# A minibinder against Lol p 3

The starting design is a 63-residue minibinder that lays its third strand alongside a strand of Lol p 3, a pollen allergen from the ryegrass Lolium perenne. All structures and binding outcomes here come from computation, not experiment.

Target sequence: TKVDLTVEKGSDAKTLVLNIKYTRPGDTLAEVELRQHGSEEWEPMTKKGNLWEVKSAKPLTGPMNFRFLSKGGMKNVFDEVIPTAFTVGKTYTPEYN

Starting design: DEEIWDLAERIARRMAEIYARIVSREHGVIPARVELPRGFVLRMRFRIRRGRVRLRQFSVFRR

Modelled complex:
């Protein structure tokens, strides 16, 4: 399974907007969640069109972890994908497979 | 199903601790699999960097 997370315009210290390319034959993303550094809680991202977004009342703290649930029922967790000081337009690729 | 996910993460993090004690390589990747209740499988990837082991990715799926 390959995923690429591109940080899109609209992202700032409290908002993360992602274009997620998920590559697995015959399968697609159903849910995306992030977990901030120091947190034990998974926070859901909202799908808006082709993008995934989350807004927080407090500045997001990285490195951020991601959990994906596919429509085929596969759950994947990738640790430390996006840093606090992310760059809009940059693609972050987890080490996987 | 949250029960299975919580179990899977606990196992994966515990295995990172075990590997940290027994692995002597400076660099590498360790793949691992564990069967879970109800037909689920836990697949893990551990990275060794500078002699330290970190859990990098894990997935849970039904067989």
């Amino acid at each position: 399974t390959k995923v690429d997370l591109t940080v899109e315009k609209g992202s700032d210290a409290k908002t993360l907007v992602l274009n997620i390319k998920y590559t697995r034959p015959g399968d697609t993303l159903a849910e995306v969640e992030l977990r901030q550094h120091g947190s034990e809680e998974w926070e859901p991202m909202t799908k808006k069109g082709n993008l995934w977004e989350v807004k927080s009342a407090k500045p997001l703290t990285g490195p951020m972890n991601f959990r994906f649930l596919s429509k085929g029922g596969m759950k994947n967790v990738f640790d430390e994908v996006i840093p606090t000081a992310f760059t809009v337009g940059k693609t972050y690729t987890p080490e996987y497979n | 199903d949250e029960e299975i996910w919580d179990l899977a993460e606990r196992i994966a993090r515990r295995m990172a601790e075990i590997y940290a004690r027994i692995v002597s390589r400076e660099h590498g990747v360790i793949p691992a699999r564990v069967e879970l209740p109800r037909g689920f499988v836990l697949r893990m990837r551990f990275r060794i960097r500078r002699g330290r082991v970190r859990l990098r990715q894990f997935s849970v799926f039904r067989r």

Binder R56, F58 and V60 make backbone hydrogen bonds with target D79, V77 and K75, respectively. From the binder's helix, W5 rests on target K75, while E9 and R13 form salt bridges with target R35 and D79. Binder R47 and R56 pair with target E95, and binder R54 with target E80.

Each mutant is compared with the parent sequence, meaning the best design so far. Substitutions are always in the binder, and target residues are labelled as such.

## The paired strand and its flanking charges

F58I makes for a slightly worse predicted binder. In the parent sequence, F58 lays its ring against target V77 and bonds to that residue's backbone. The mutant cannot be placed reliably, so a preference for a ring over a branched side chain is only a tentative inference. F58 stays.

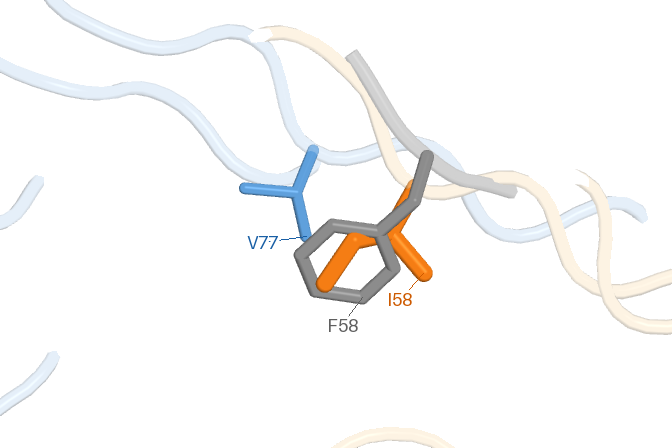
F58I beside target V77, with the old side chain in gray, the new one in orange and the target's residues in blue. Here and below, any dashes link polar atoms that lie close in one sampled model; the description keeps to bonds found in a majority of the models.

In silico, the V60Q mutant's affinity improves over the parent sequence. Both valine and glutamine make the backbone hydrogen bond with target K75. The new contacts arise on the helix, where W5 now also touches target R67 and V77, so nothing at position 60 itself explains the gain. V60Q is carried forward.

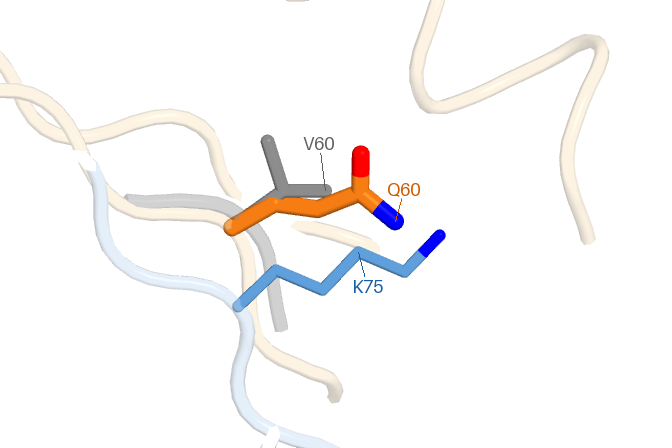
V60Q beside target K75.

R47E+S59P renders the binder far less potent in the prediction. R47 in the parent sequence pairs with target E95 and leans on target Y96, while S59 sits against target N76. The mutant has no dependable pose. Glutamate could repel target E95, and proline could distort the paired strand, but the two effects cannot be separated. Neither substitution is kept.

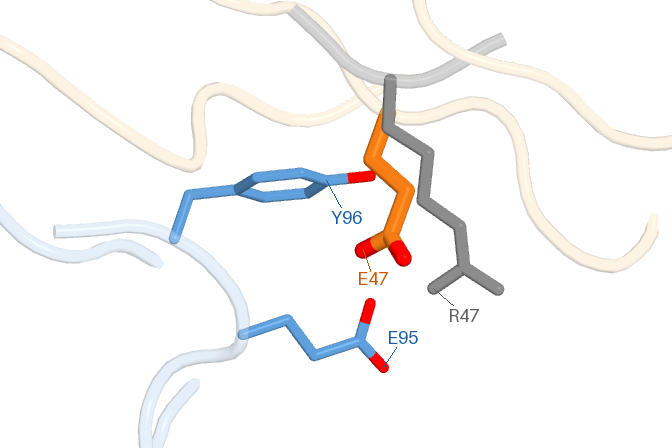
R47E with target E95 and Y96.

When E9M+R54K is modelled, the complex is destabilized. The original residues form salt bridges, E9 with target R35 and R54 with target E80, and the mutant's placement is uncertain. Methionine cannot form a salt bridge, whereas lysine keeps the charge with a shorter reach. Either could contribute, and the parent sequence stands.

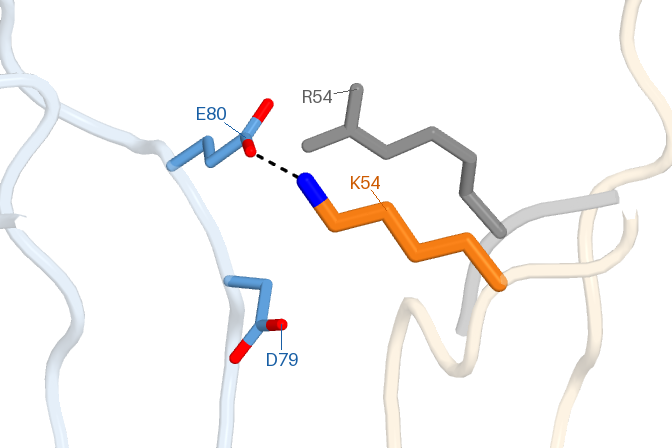
R54K with target D79 and E80.

Q57V probably binds far more loosely than the parent sequence, according to the calculation. Q57 hydrogen-bonds to target N76 and lies against target F78, while the valine mutant finds no convincing position. Valine's side chain cannot hydrogen-bond, and its branching close to the backbone may fit this spot poorly. Q57 stays.

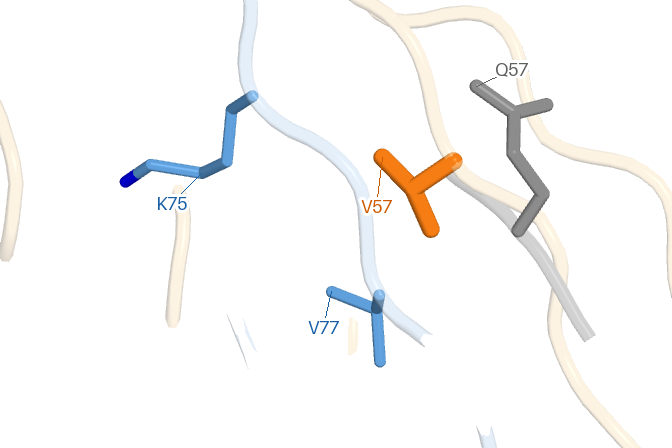
Q57V with target K75 and V77, the old binder overlaid on the new pose.

## The helix and the sheet

W5D+I18L strengthens predicted binding. W5 spreads across target R67, K75 and V77, whereas D5 stays against target K75 and forms a salt bridge with it. Position 18 has no lasting contact with the target as either residue. Charge pairing with this basic patch is a plausible reason for the gain, though this mutant alone cannot divide the credit. Both substitutions are carried forward.

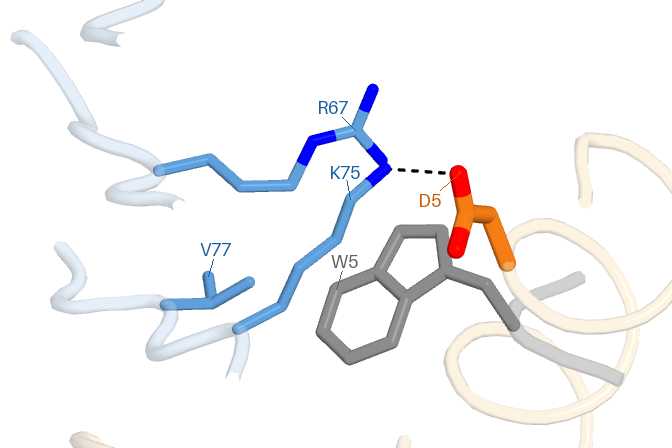
W5D with target R67, K75 and V77.

Against the target, Q57S+F58Y makes for a better predicted binder. S57 still touches target F78 but gives up glutamine's hydrogen bond to target N76, so that bond appears dispensable. Y58 preserves both the backbone bond and the packing with target V77. Elsewhere, R47 loses a hydrogen bond to target Y96 and R56 a salt bridge with target E80, leaving the gain unexplained by contacts. The pair joins the parent sequence.

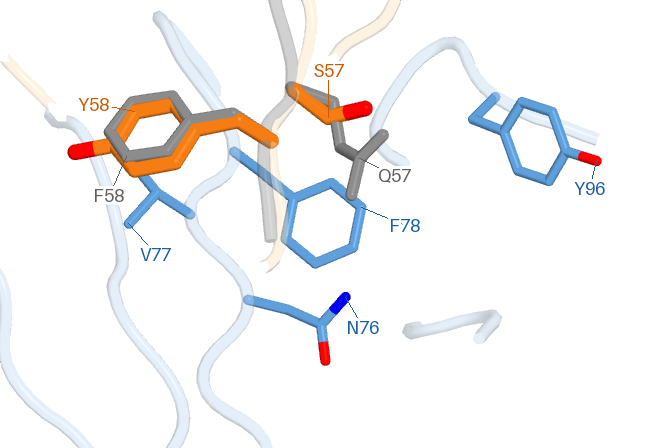
Q57S+F58Y with target N76, V77, F78 and Y96.

The M44A mutant's computed affinity improves over the parent sequence. Neither methionine nor alanine at this second-strand position steadily touches the target. However, R56 gains a hydrogen bond to the backbone of target D79 and recovers its salt bridge with target E80. The smaller side chain may act indirectly, letting the binder's sheet settle differently. M44A is kept.

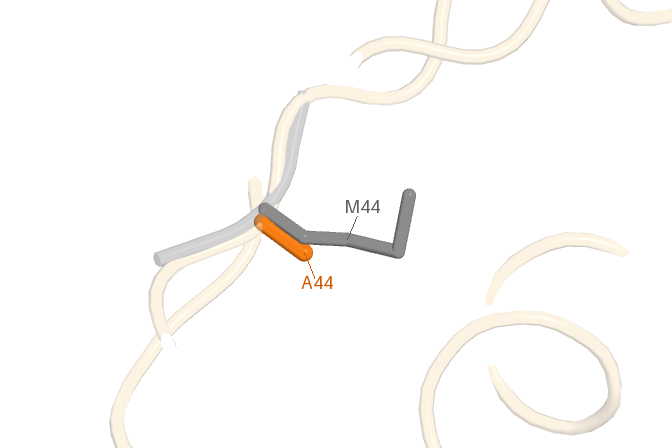
M44A, with no target residue near enough to be drawn.

## Around target K75

H27Y+Q60I leaves the modelled binder neither more nor less potent. Position 27, on the first strand, has no persistent target contact before or after. I60 keeps the backbone bond with target K75 but loses glutamine's packing against it. Among other shifts, Y58 gains a backbone hydrogen bond to target N97, while salt bridges from D5 to target R67 and from R56 to target E95 disappear. The parent sequence is unchanged.

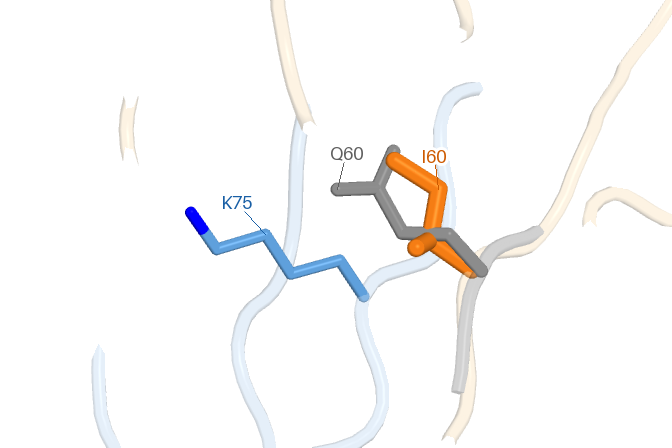
Q60I, from H27Y+Q60I, beside target K75.

Modelling I22A+Q60I gives a greatly destabilized complex. I60 again holds only the backbone bond, and the same salt bridges are lost, along with a hydrogen bond from R56 to the backbone of target D79. Helix position 22 has no steady contact with the target in either form. Because Q60I is tolerated alongside H27Y, suspicion falls on I22A, which may remove internal packing that supports the fold. The mutant is set aside.

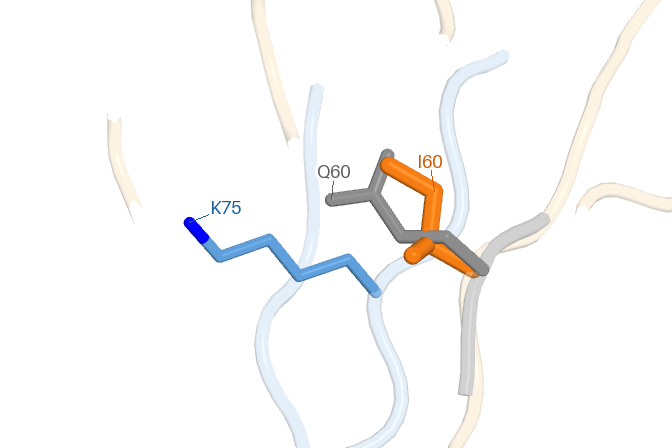
Q60I, from I22A+Q60I, beside target K75.

D5W is expected to bind far more loosely than the parent sequence. Tryptophan again covers target R67, K75 and V77, at the cost of aspartate's salt bridges with target R67 and K75. E9 also loses its bridge to target R35, although binder E2 picks one up with target K75. This reversal isolates position 5 and suggests that negative charge there is worth more than broad aromatic contact. D5 stays.

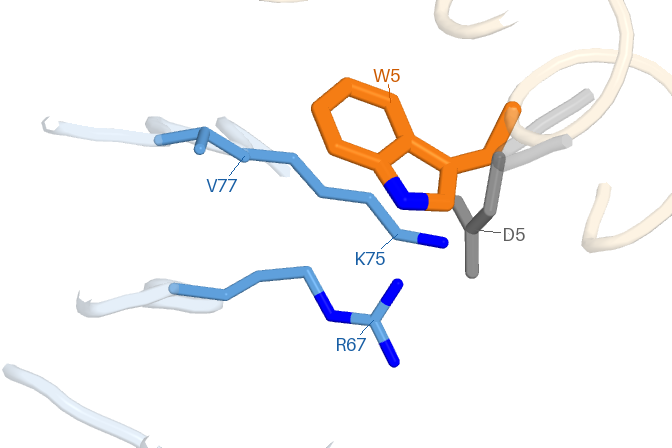
D5W with target R67, K75 and V77.

F46Y+Q60I strengthens computed binding. On the second strand, F46 makes no regular target contact and Y46 only grazes target Y96. I60 once more keeps the backbone bond to target K75 without glutamine's packing. Q60I has now accompanied level, much worse and better outcomes, which points to its partner substitutions, though so faint a touch hardly explains this gain. Both substitutions are carried forward.

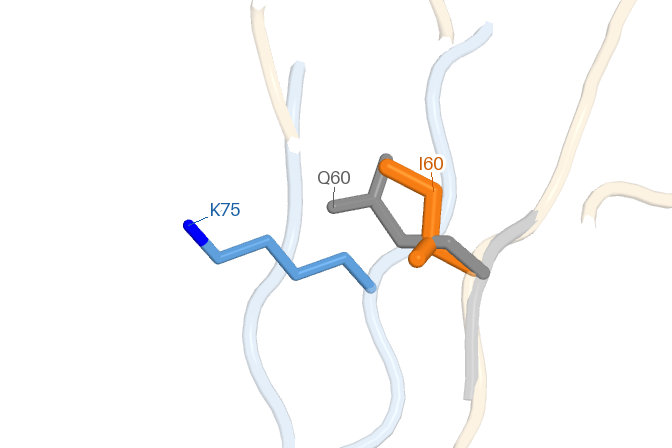
Q60I, from F46Y+Q60I, beside target K75.

## Around target V77, E95 and Y96

Y58F+S59W makes for a worse binder in the model. F58 retains tyrosine's backbone bond and packing with target V77. S59 only brushes target M74, K75 and N76, whereas W59 presses against target N76. The added bulk does not pay off in this pairing, and the contacts do not show which substitution is responsible. Neither is kept.

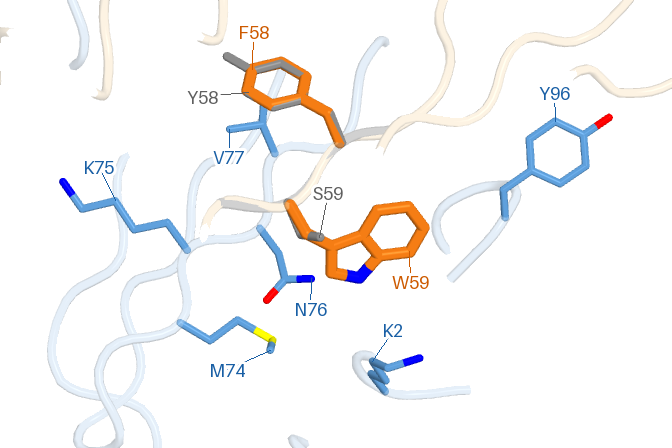
Y58F+S59W with target K2, M74, K75, N76, V77 and Y96.

In silico, the affinity of R45L+R49H is on par with the parent sequence. R45 lies against target Y96, which leucine scarcely reaches, and position 49 has no stable target contact either way. I60 gains packing with target K75, while R56 loses packing with target E95 and S57 its hydrogen bond to the backbone of target Y96. Neither replaced arginine seems essential, but the parent sequence stands.

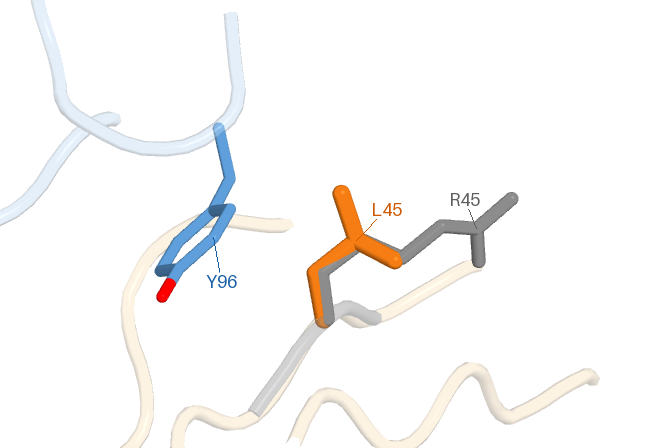
R45L beside target Y96.

D5W, made in the current parent sequence, renders the binder far less potent by prediction. Tryptophan trades the salt bridge with target K75 for packing across target R67, K75 and V77. R13 also loses its bridge to target D79, and F61 its contact with target M74. The same result in a different background supports the case for charge pairing, and D5 stays.

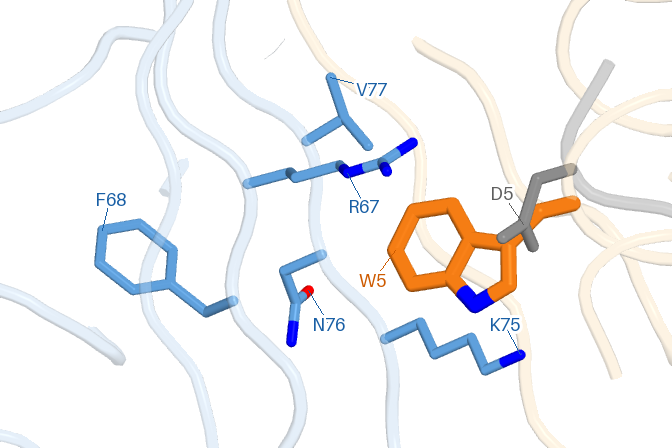
D5W with target R67, F68, K75, N76 and V77.

When R49N is modelled, the stability of the complex is essentially unaffected. Neither residue holds a contact with the target, which fits a position outside the interface. R56 loses its packing with target E95 and S57 its bond to the backbone of target Y96, at no evident cost. R49 is retained.

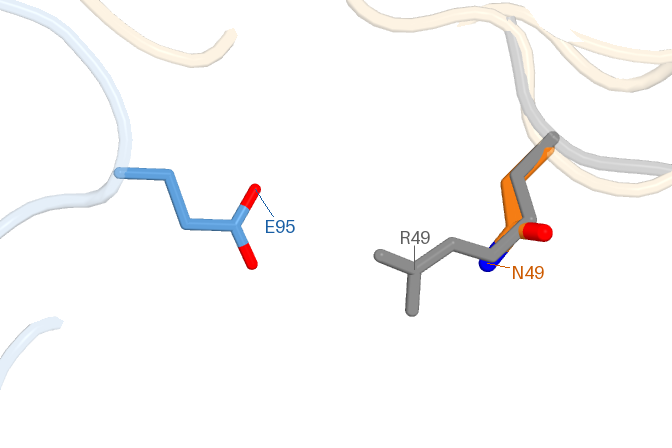
R49N with target E95.

Y58F is predicted to bind slightly more loosely than the parent sequence. Both residues rest on target V77 and bond to its backbone. Elsewhere, R43 gains a hydrogen bond to the backbone of target N97 and S57 gains packing with target Y96, while R56 loses packing with target E95. The tyrosine hydroxyl seems to offer a small advantage that its contacts do not explain. Y58 stays.

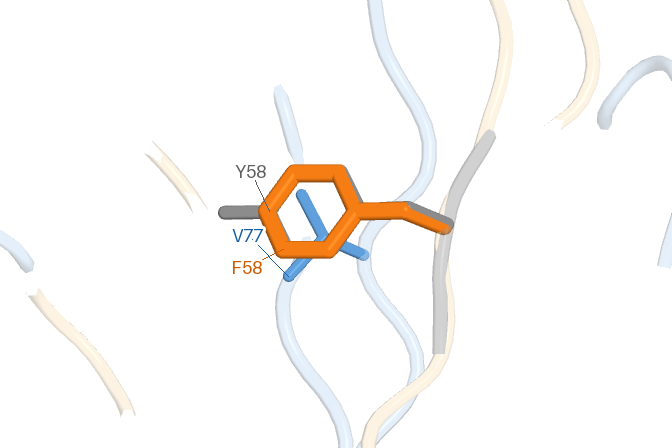
Y58F beside target V77.

## The whole interface

The best design overall is the one produced by F46Y+Q60I. Relative to the start it carries W5D+I18L+M44A+F46Y+Q57S+F58Y+V60I. Its predicted binding is far better, and its interface is modelled with confidence.

Final design: DEEIDDLAERIARRMAELYARIVSREHGVIPARVELPRGFVLRARYRIRRGRVRLRSYSIFRR

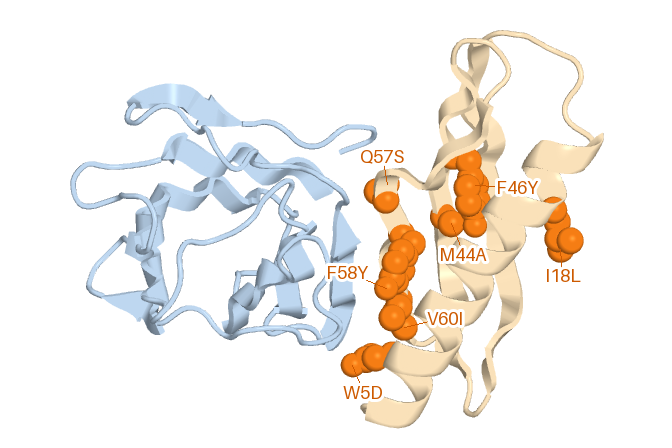
The final complex, with the target in pale blue, the binder in pale orange and side chains that differ from the start as orange spheres.

The predictions favor a binder strand whose positions 56, 58 and 60 pair through the backbone with target D79, V77 and K75. Position 58 does best with an aromatic ring over target V77, tyrosine slightly ahead of phenylalanine. Position 57 suits a polar residue, serine or glutamine, against target F78. Position 60 accepts glutamine or isoleucine, and F61 covers target M74.

Around that strand, the predictions favor complementary charges, most clearly aspartate at position 5 facing target K75. The final model also pairs E9 with target R35, and the arginines at 13, 47, 54 and 56 with the target's acidic D79, E80 and E95. Away from the contact surface, alanine is preferred to methionine at 44.

The clearest things to avoid are tryptophan at 5 and valine at 57. R47E+S59P, I22A+Q60I, E9M+R54K and Y58F+S59W also lower predicted binding. Although tested as pairs, they argue for caution about removing salt bridges, putting proline or a bulky ring at 59, or shrinking I22.